Engineer: The site on our target, a Cupin 2 conserved barrel domain-containing protein from an unclassified Zixibacteria bacterium, mixes greasy side chains with exposed backbone and charges of both signs. How can a nanobody cover the grease without burying polar groups unpaired?

Target sequence: MKLKKEEIPVALKLPVATFRVSEWDDMAVAYVKLAAGADATPLLEGLQGDKCQCPHWGYMLEGAIHVRYSNGDEEVCKAGEMFYWPAGHTVWVKEDTAFVEFSPKKELKKVYDHIGNKVASVS

Starting nanobody: QVQLQESGGGLVQAGGSLRLSCAASGNTFSRYTMGWYRQAPGKEREFVAAIFRDGDTAYADSVKGRFTISRDNAKNTVYLQMNSLKPEDTAVYYCASGLGVYWGQGTQVTVSS

The predicted pose of the binder on its target:
Amino acid sequence: MKLKKEEIPVALKLPVATFRVSEWDDMAVAYVKLAAGADATPLLEGLQGDKCQCPHWGYMLEGAIHVRYSNGDEEVCKAGEMFYWPAGHTVWVKEDTAFVEFSPKKELKKVYDHIGNKVASVS
Amino acid sequence: QVQLQESGGGLVQAGGSLRLSCAASGNTFSRYTMGWYRQAPGKEREFVAAIFRDGDTAYADSVKGRFTISRDNAKNTVYLQMNSLKPEDTAVYYCASGLGVYWGQGTQVTVSS
């Protein structure tokens, strides 16, 4: 089975971020677009270590993404690179960025539910 | 929970300057990317400037060399120094964080010719 990016359902749409997610078996397959200045960190507060605990495997399509891990390490993933972000990460971008990521759907749902609760608490 | 409050907007003549402030309340301010966005009537909200956790900055091409973003972590405040203002800079300016989830109420900047 296959989907064009435009056919992947929008699971979260935020002013500087769009998350398109489809669930195939036990995996979530996602196309993510972040505008310059996007930073996930404030939305991850309240999770363990104030970080995303869902592991992501993926591939960078456009731009570059900055990642910080629970141990304090940082890296930049650039267009053309495959990545693995284990549990305990946060991300931000300095330029318009797009990537695909694959995640265990149950763990991703916990993160999206947490973000959704933060969004709902802001009028 | 992050709360943001902009101030410093107003009416200014072309070529003039304004300094916007964004006071942030809540948790650790220095851990976040902070950004300025603007929206003119009938247009989409557009990126202006961001300051990142490492102190690096980014600017929209239309404001490079004229606007400067900075922050004071001790005061939990982000600033936008706007120099050489043009009528096309007229907009409501918003301070934002958290994937654009946390926004201030906006402050009006009007640049007259």

Analyst: All structures and binding outcomes here are computed, not measured. Numbering is sequential along each chain, not by an antibody scheme. Mutations are always in the binder, and the residues they touch are the target's. The reference is the best design so far.

Engineer: In CDR2, D56 salt-bridges K94; in CDR3, G98 grazes D39, P42 and L43. How would binding shift with D56->E + G98->S?

Analyst: It would likely weaken sharply. E56 keeps the bridge and S98 rests on P42, but binder L99 loses its backbone hydrogen bond to D39. A side chain at 98 may displace the loop.

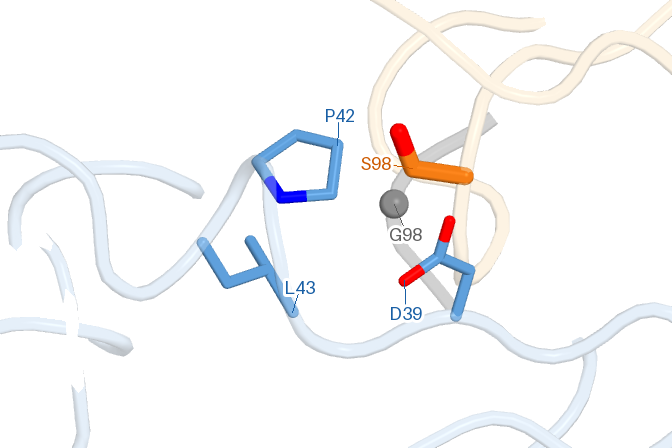
G98->S beside target D39, P42 and L43, with the old side chain gray, the new orange and the target blue. In every panel, a dashed line is a polar contact in that particular model; a bond that most other predictions lack is treated as absent in the text.

Engineer: R31 in CDR1 lies near the like-charged K51. If the reference acquires R31->N + G98->N, where does binding move?

Analyst: Far downward, most likely. No reliable pose emerges, so contacts cannot explain it.

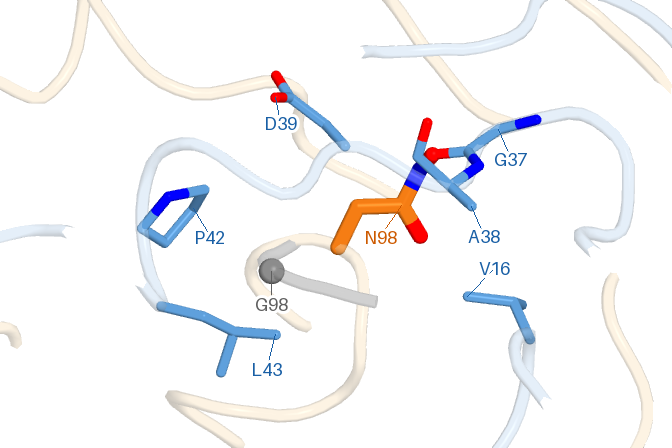
G98->N near target D39, P42 and L43.

Engineer: D54 in CDR2 also salt-bridges K94. Is the effect of D54->T + G98->N positive, negative or null?

Analyst: Negative, in the prediction. T54 only brushes W92, N98 finds no lasting partner, and binder T33 loses its backbone bond to D39. Lost charge pairing and a disturbed loop could both contribute.

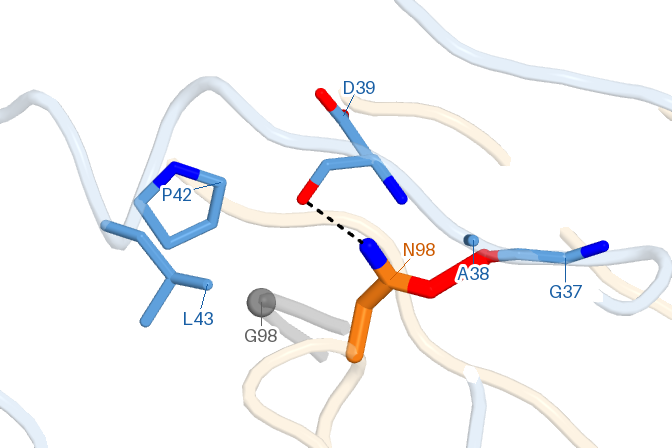
G98->N with target G37, D39 and P42.

Engineer: T33 in CDR1 touches G37 and hydrogen-bonds D39; V101 in CDR3 contacts L14, L43 and V119. Is T33->P + V101->G an improvement?

Analyst: No, a large predicted step backward. P33 touches D39 but has no hydroxyl or backbone NH to offer, and G101 hardly reaches V119. Both polar and greasy anchoring probably suffer.

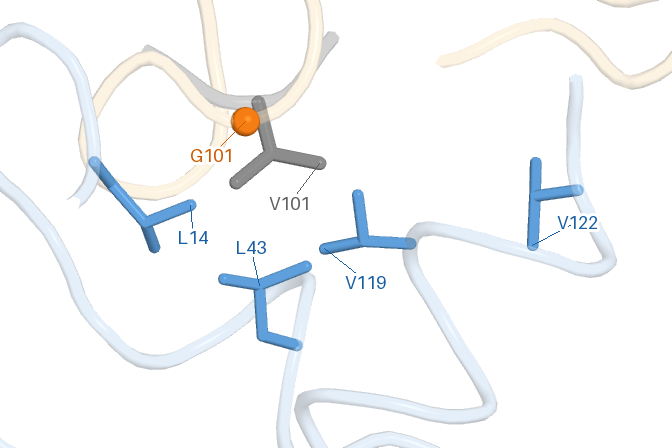
V101->G facing target L14, L43 and V119.

Engineer: L99 in CDR3 nestles among L14, V16, A17, F19, A38, D39, A40 and L43. Does D56->F + L99->S gain or lose affinity?

Analyst: It is predicted to lose heavily. F56 touches K94 without pairing its charge. S99 bonds to D39's backbone and touches L43, but leaves most of the pocket empty, probably a poor trade.

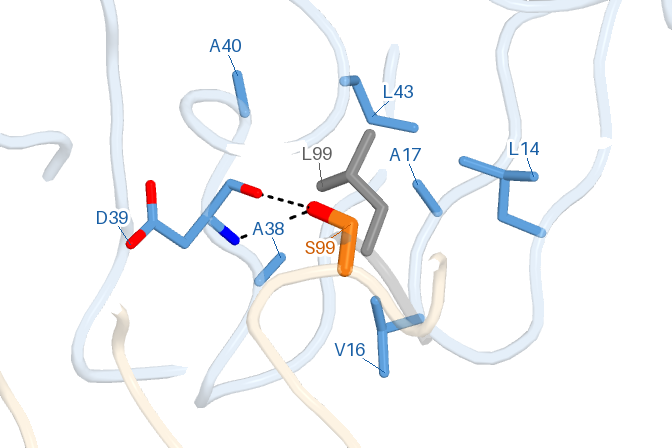
L99->S among target L14, V16, D39 and L43.

Engineer: F52 in CDR2 lies against G37 and K94. Which way does F52->W + L99->V push binding?

Analyst: Steeply downward, in the model. W52 adds V93, but V99 misses L14, A17, F19 and A40. Valine is greasy, yet seems too short for this pocket.

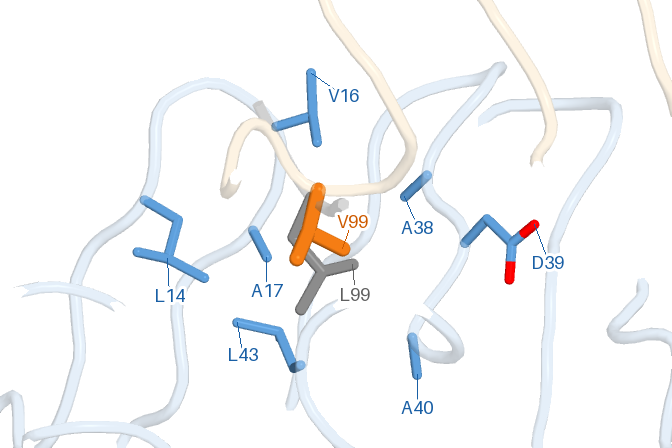
L99->V among target L14, V16, A38 and L43.

Engineer: Y32 in CDR1 covers T41 and P42 and hydrogen-bonds E45. How would binding shift with Y32->T + D56->L?

Analyst: It would likely weaken. T32 keeps P42 and bonds to D39 instead of E45, while L56 scarcely meets K94. The new bond apparently cannot replace the ring and salt bridge.

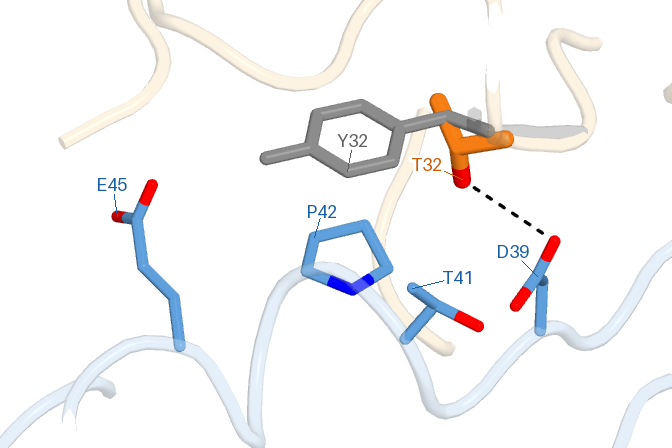
Y32->T near target D39, P42 and E45.

Engineer: R53 in CDR2 leans on W92, near the like-charged R68. With T33->K + R53->E, where does binding move?

Analyst: Far downward, most likely. K33 salt-bridges D39 and touches W92, but E53 holds no stable contact, and binder V101 leaves L14 and V119. Matching charges may come at the expense of fit.

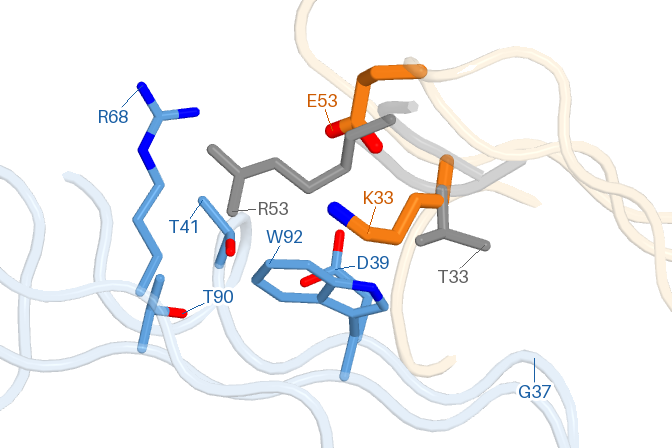
T33->K + R53->E near target D39, R68 and W92.

Engineer: S97 in CDR3 just grazes P42. What is the effect of T33->N + S97->L?

Analyst: Positive, as predicted, and this mutant becomes the reference. N33 hydrogen-bonds D39 and touches W92, which binder R53 releases. L97 settles on P42, plausibly because leucine suits that nonpolar ring, though neither mutation is isolated.

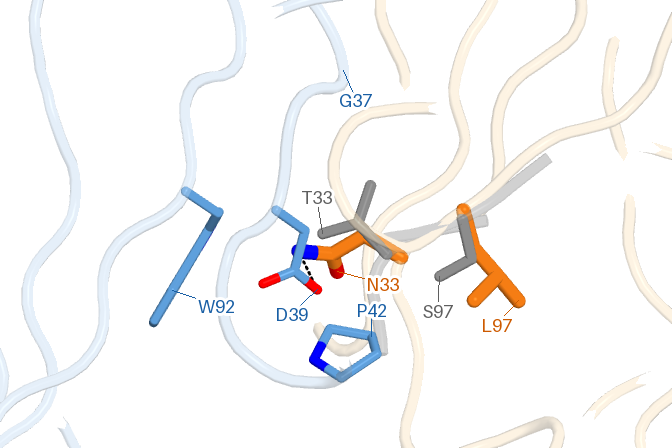
T33->N + S97->L near target D39, P42 and W92.

Engineer: N33 holds D39, and F52 now spans G37, W92, V93 and K94. Is N33->R + F52->D an improvement?

Analyst: No, the prediction is far worse, with no trustworthy pose. Losing the aromatic cover might matter, but that is conjecture.

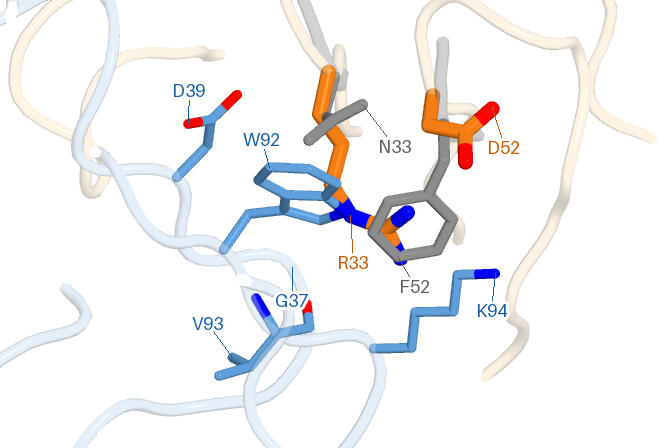
N33->R + F52->D near target D39, W92 and K94.

Engineer: D56 still pairs with K94, and L99 fills its pocket. Does D56->S + L99->R gain or lose affinity?

Analyst: It loses a great deal of predicted affinity, and its placement is uncertain. Serine cannot form the salt bridge, and a greasy pocket would presumably resist arginine.

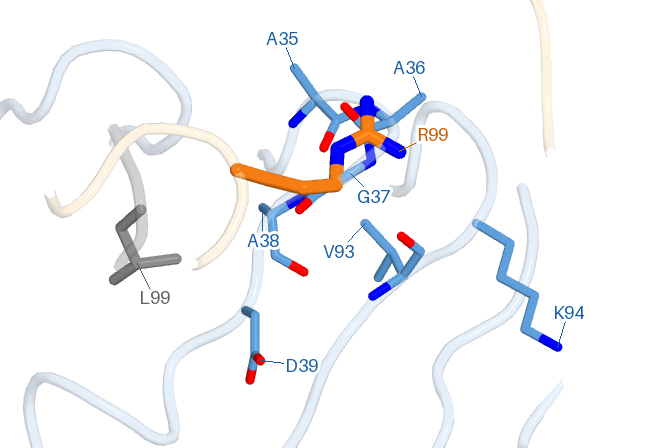
L99->R, laid onto the earlier design's pose, near target G37, A38 and D39.

Engineer: Y32 touches P42 and bonds to E45. Which way does Y32->R + L99->D push binding?

Analyst: Strongly downward, in the model. R32 salt-bridges E45, while D99 keeps a backbone bond to D39 but rests only on P42 and L43. A carboxylate probably cannot replace leucine's buried surface.

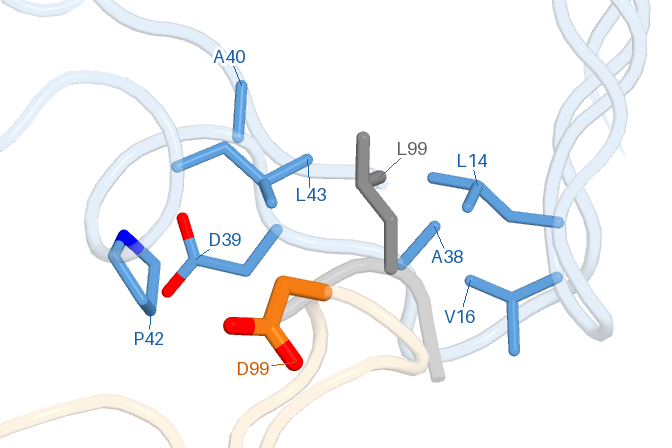
L99->D near target D39, P42 and L43.

Engineer: N33 touches D39 and W92, and A58 in CDR2 barely reaches K94. How would binding shift with N33->T + A58->I?

Analyst: It would probably strengthen, making this the reference, with L97 retained. The restored T33 regains its backbone bond to D39, though binder L99 loses its own. I58 contacts A36 and K94, perhaps adding useful nonpolar cover. Either mutation could be responsible.

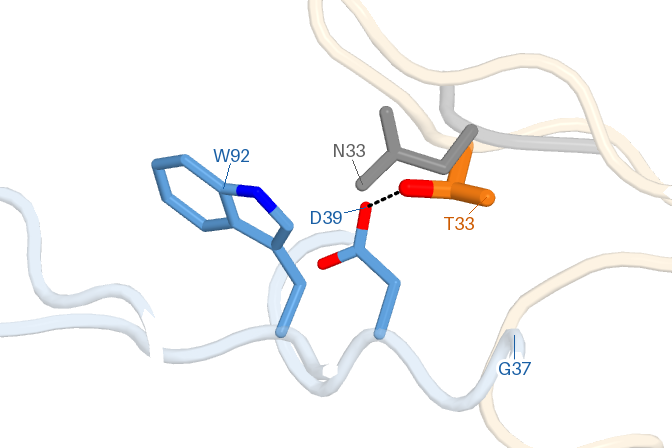
N33->T beside target G37, D39 and W92.

Engineer: Y32 covers T41 and P42 and bonds to E45; R53 now bonds to T41 and touches W92. With Y32->L + R53->M, where does binding move?

Analyst: Downward, most likely. L32 keeps only P42, and M53 lies against R68 and W92. The like-charge clash disappears, but the lost hydrogen bonds may matter more.

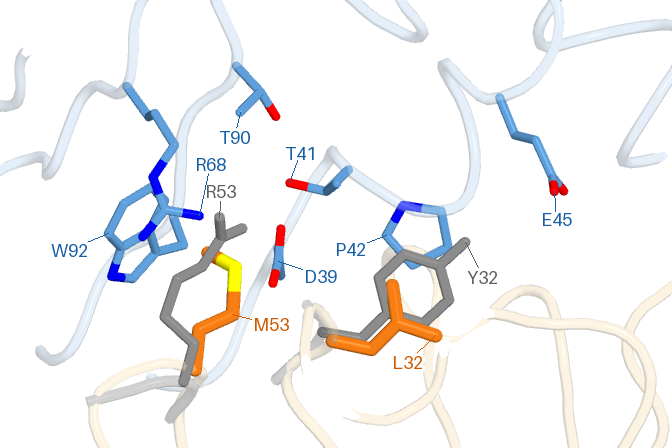
Y32->L + R53->M near target T41, P42, E45, R68 and W92.

Engineer: L99 remains in its pocket. What is the effect of Y32->L + L99->G?

Analyst: Negative, by prediction. L32 touches T41 and P42 without bonding to E45. G99 makes a backbone bond to G37, and binder V101 loses L14 and V119. The emptied pocket probably contributes, though contacts don't explain why this drop is milder than with other replacements at 99.

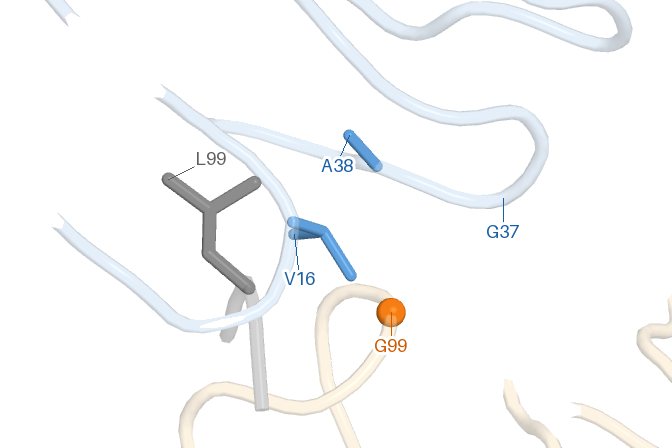
L99->G, with the old binder laid onto the new pose, near target V16, G37 and A38.

Engineer: I58 touches A36 and K94; V101 meets L14, L43 and V119. Is I58->F + V101->L an improvement?

Analyst: No, a large predicted setback. L101 adds K118 and V122, but F58 and binder D56 both stop packing against K94. The extra bulk may spoil the fit despite new contacts.

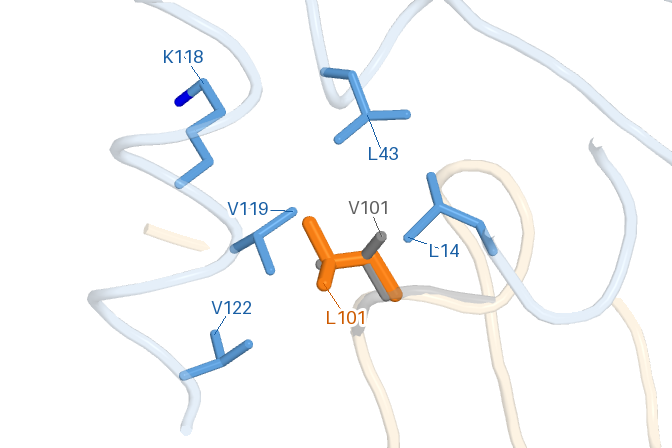
V101->L among target L14, L43, K118, V119 and V122.

Engineer: D56 bridges K94, and G100 in CDR3 skims P15 and V16. Does D56->E + G100->K gain or lose affinity?

Analyst: It is expected to lose substantially. E56 preserves the bridge and K100 lies on P15 and V16, but binder Y37 loses V16, I58 loses K94 and L99 loses A17. Either longer side chain might shift its neighbors.

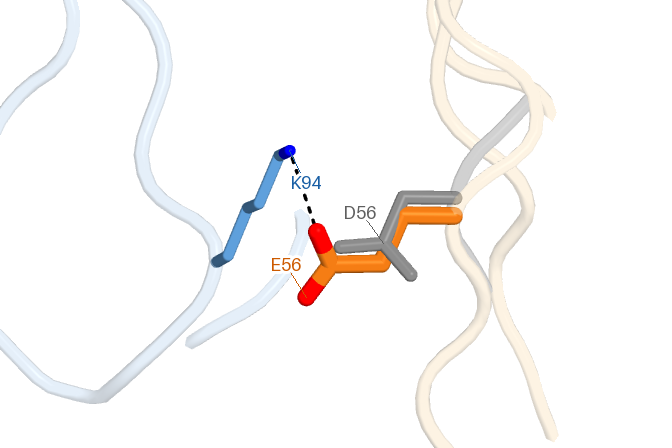
D56->E beside target K94.

Engineer: G98 still grazes D39, P42 and L43, and G100 skims P15 and V16. Which way does G98->P + G100->S push binding?

Analyst: Far downward, in the model. P98 makes only glancing contacts and S100 touches P15, while binder L99 loses F19 and V101 loses L14. The glycines may allow the turn that seats those side chains.

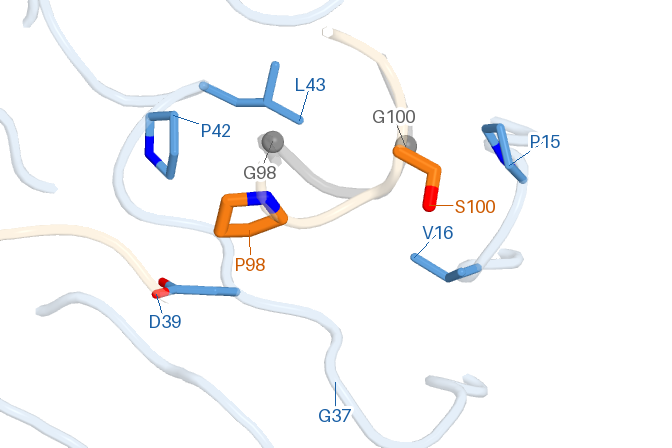
G98->P + G100->S near target P15, V16, D39 and P42.

Engineer: Which design comes out best, and what does this target want?

Analyst: The best carries A58->I + S97->L. It is predicted to bind far better than the start, with a confidently modelled interface.

Final sequence: QVQLQESGGGLVQAGGSLRLSCAASGNTFSRYTMGWYRQAPGKEREFVAAIFRDGDTIYADSVKGRFTISRDNAKNTVYLQMNSLKPEDTAVYYCALGLGVYWGQGTQVTVSS

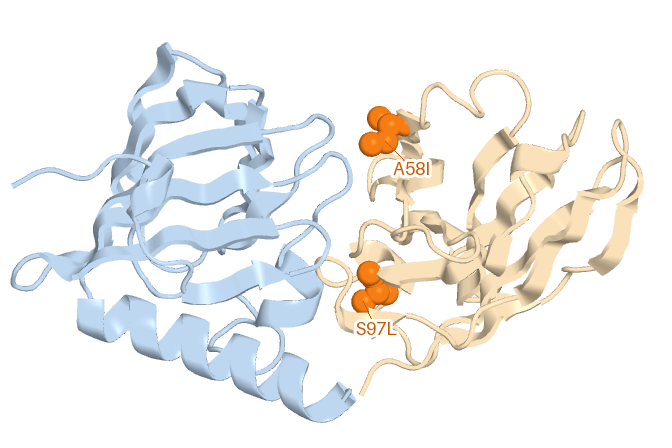
The final complex, with the target pale blue, the binder pale orange and the changed side chains as orange spheres.

Analyst: The predictions favor a nonpolar CDR3 anchor: L99 in the pocket lined by target L14, V16, F19 and L43, compact V101 beside it, L97 on target P42, and glycines at 98 and 100. Around it, they favor binder Y32 bonding to E45, a small hydrogen-bonding side chain at 33 for D39, and F52 and R53 against W92. Target K94 is best served by the binder's acidic D54 and D56 and aliphatic I58.

They disfavor shrinking or charging position 99, replacing the flanking glycines, and trading packing or hydrogen bonds for apparent charge matches. Because every mutant changes a pair of residues, these preferences for individual positions remain inferences.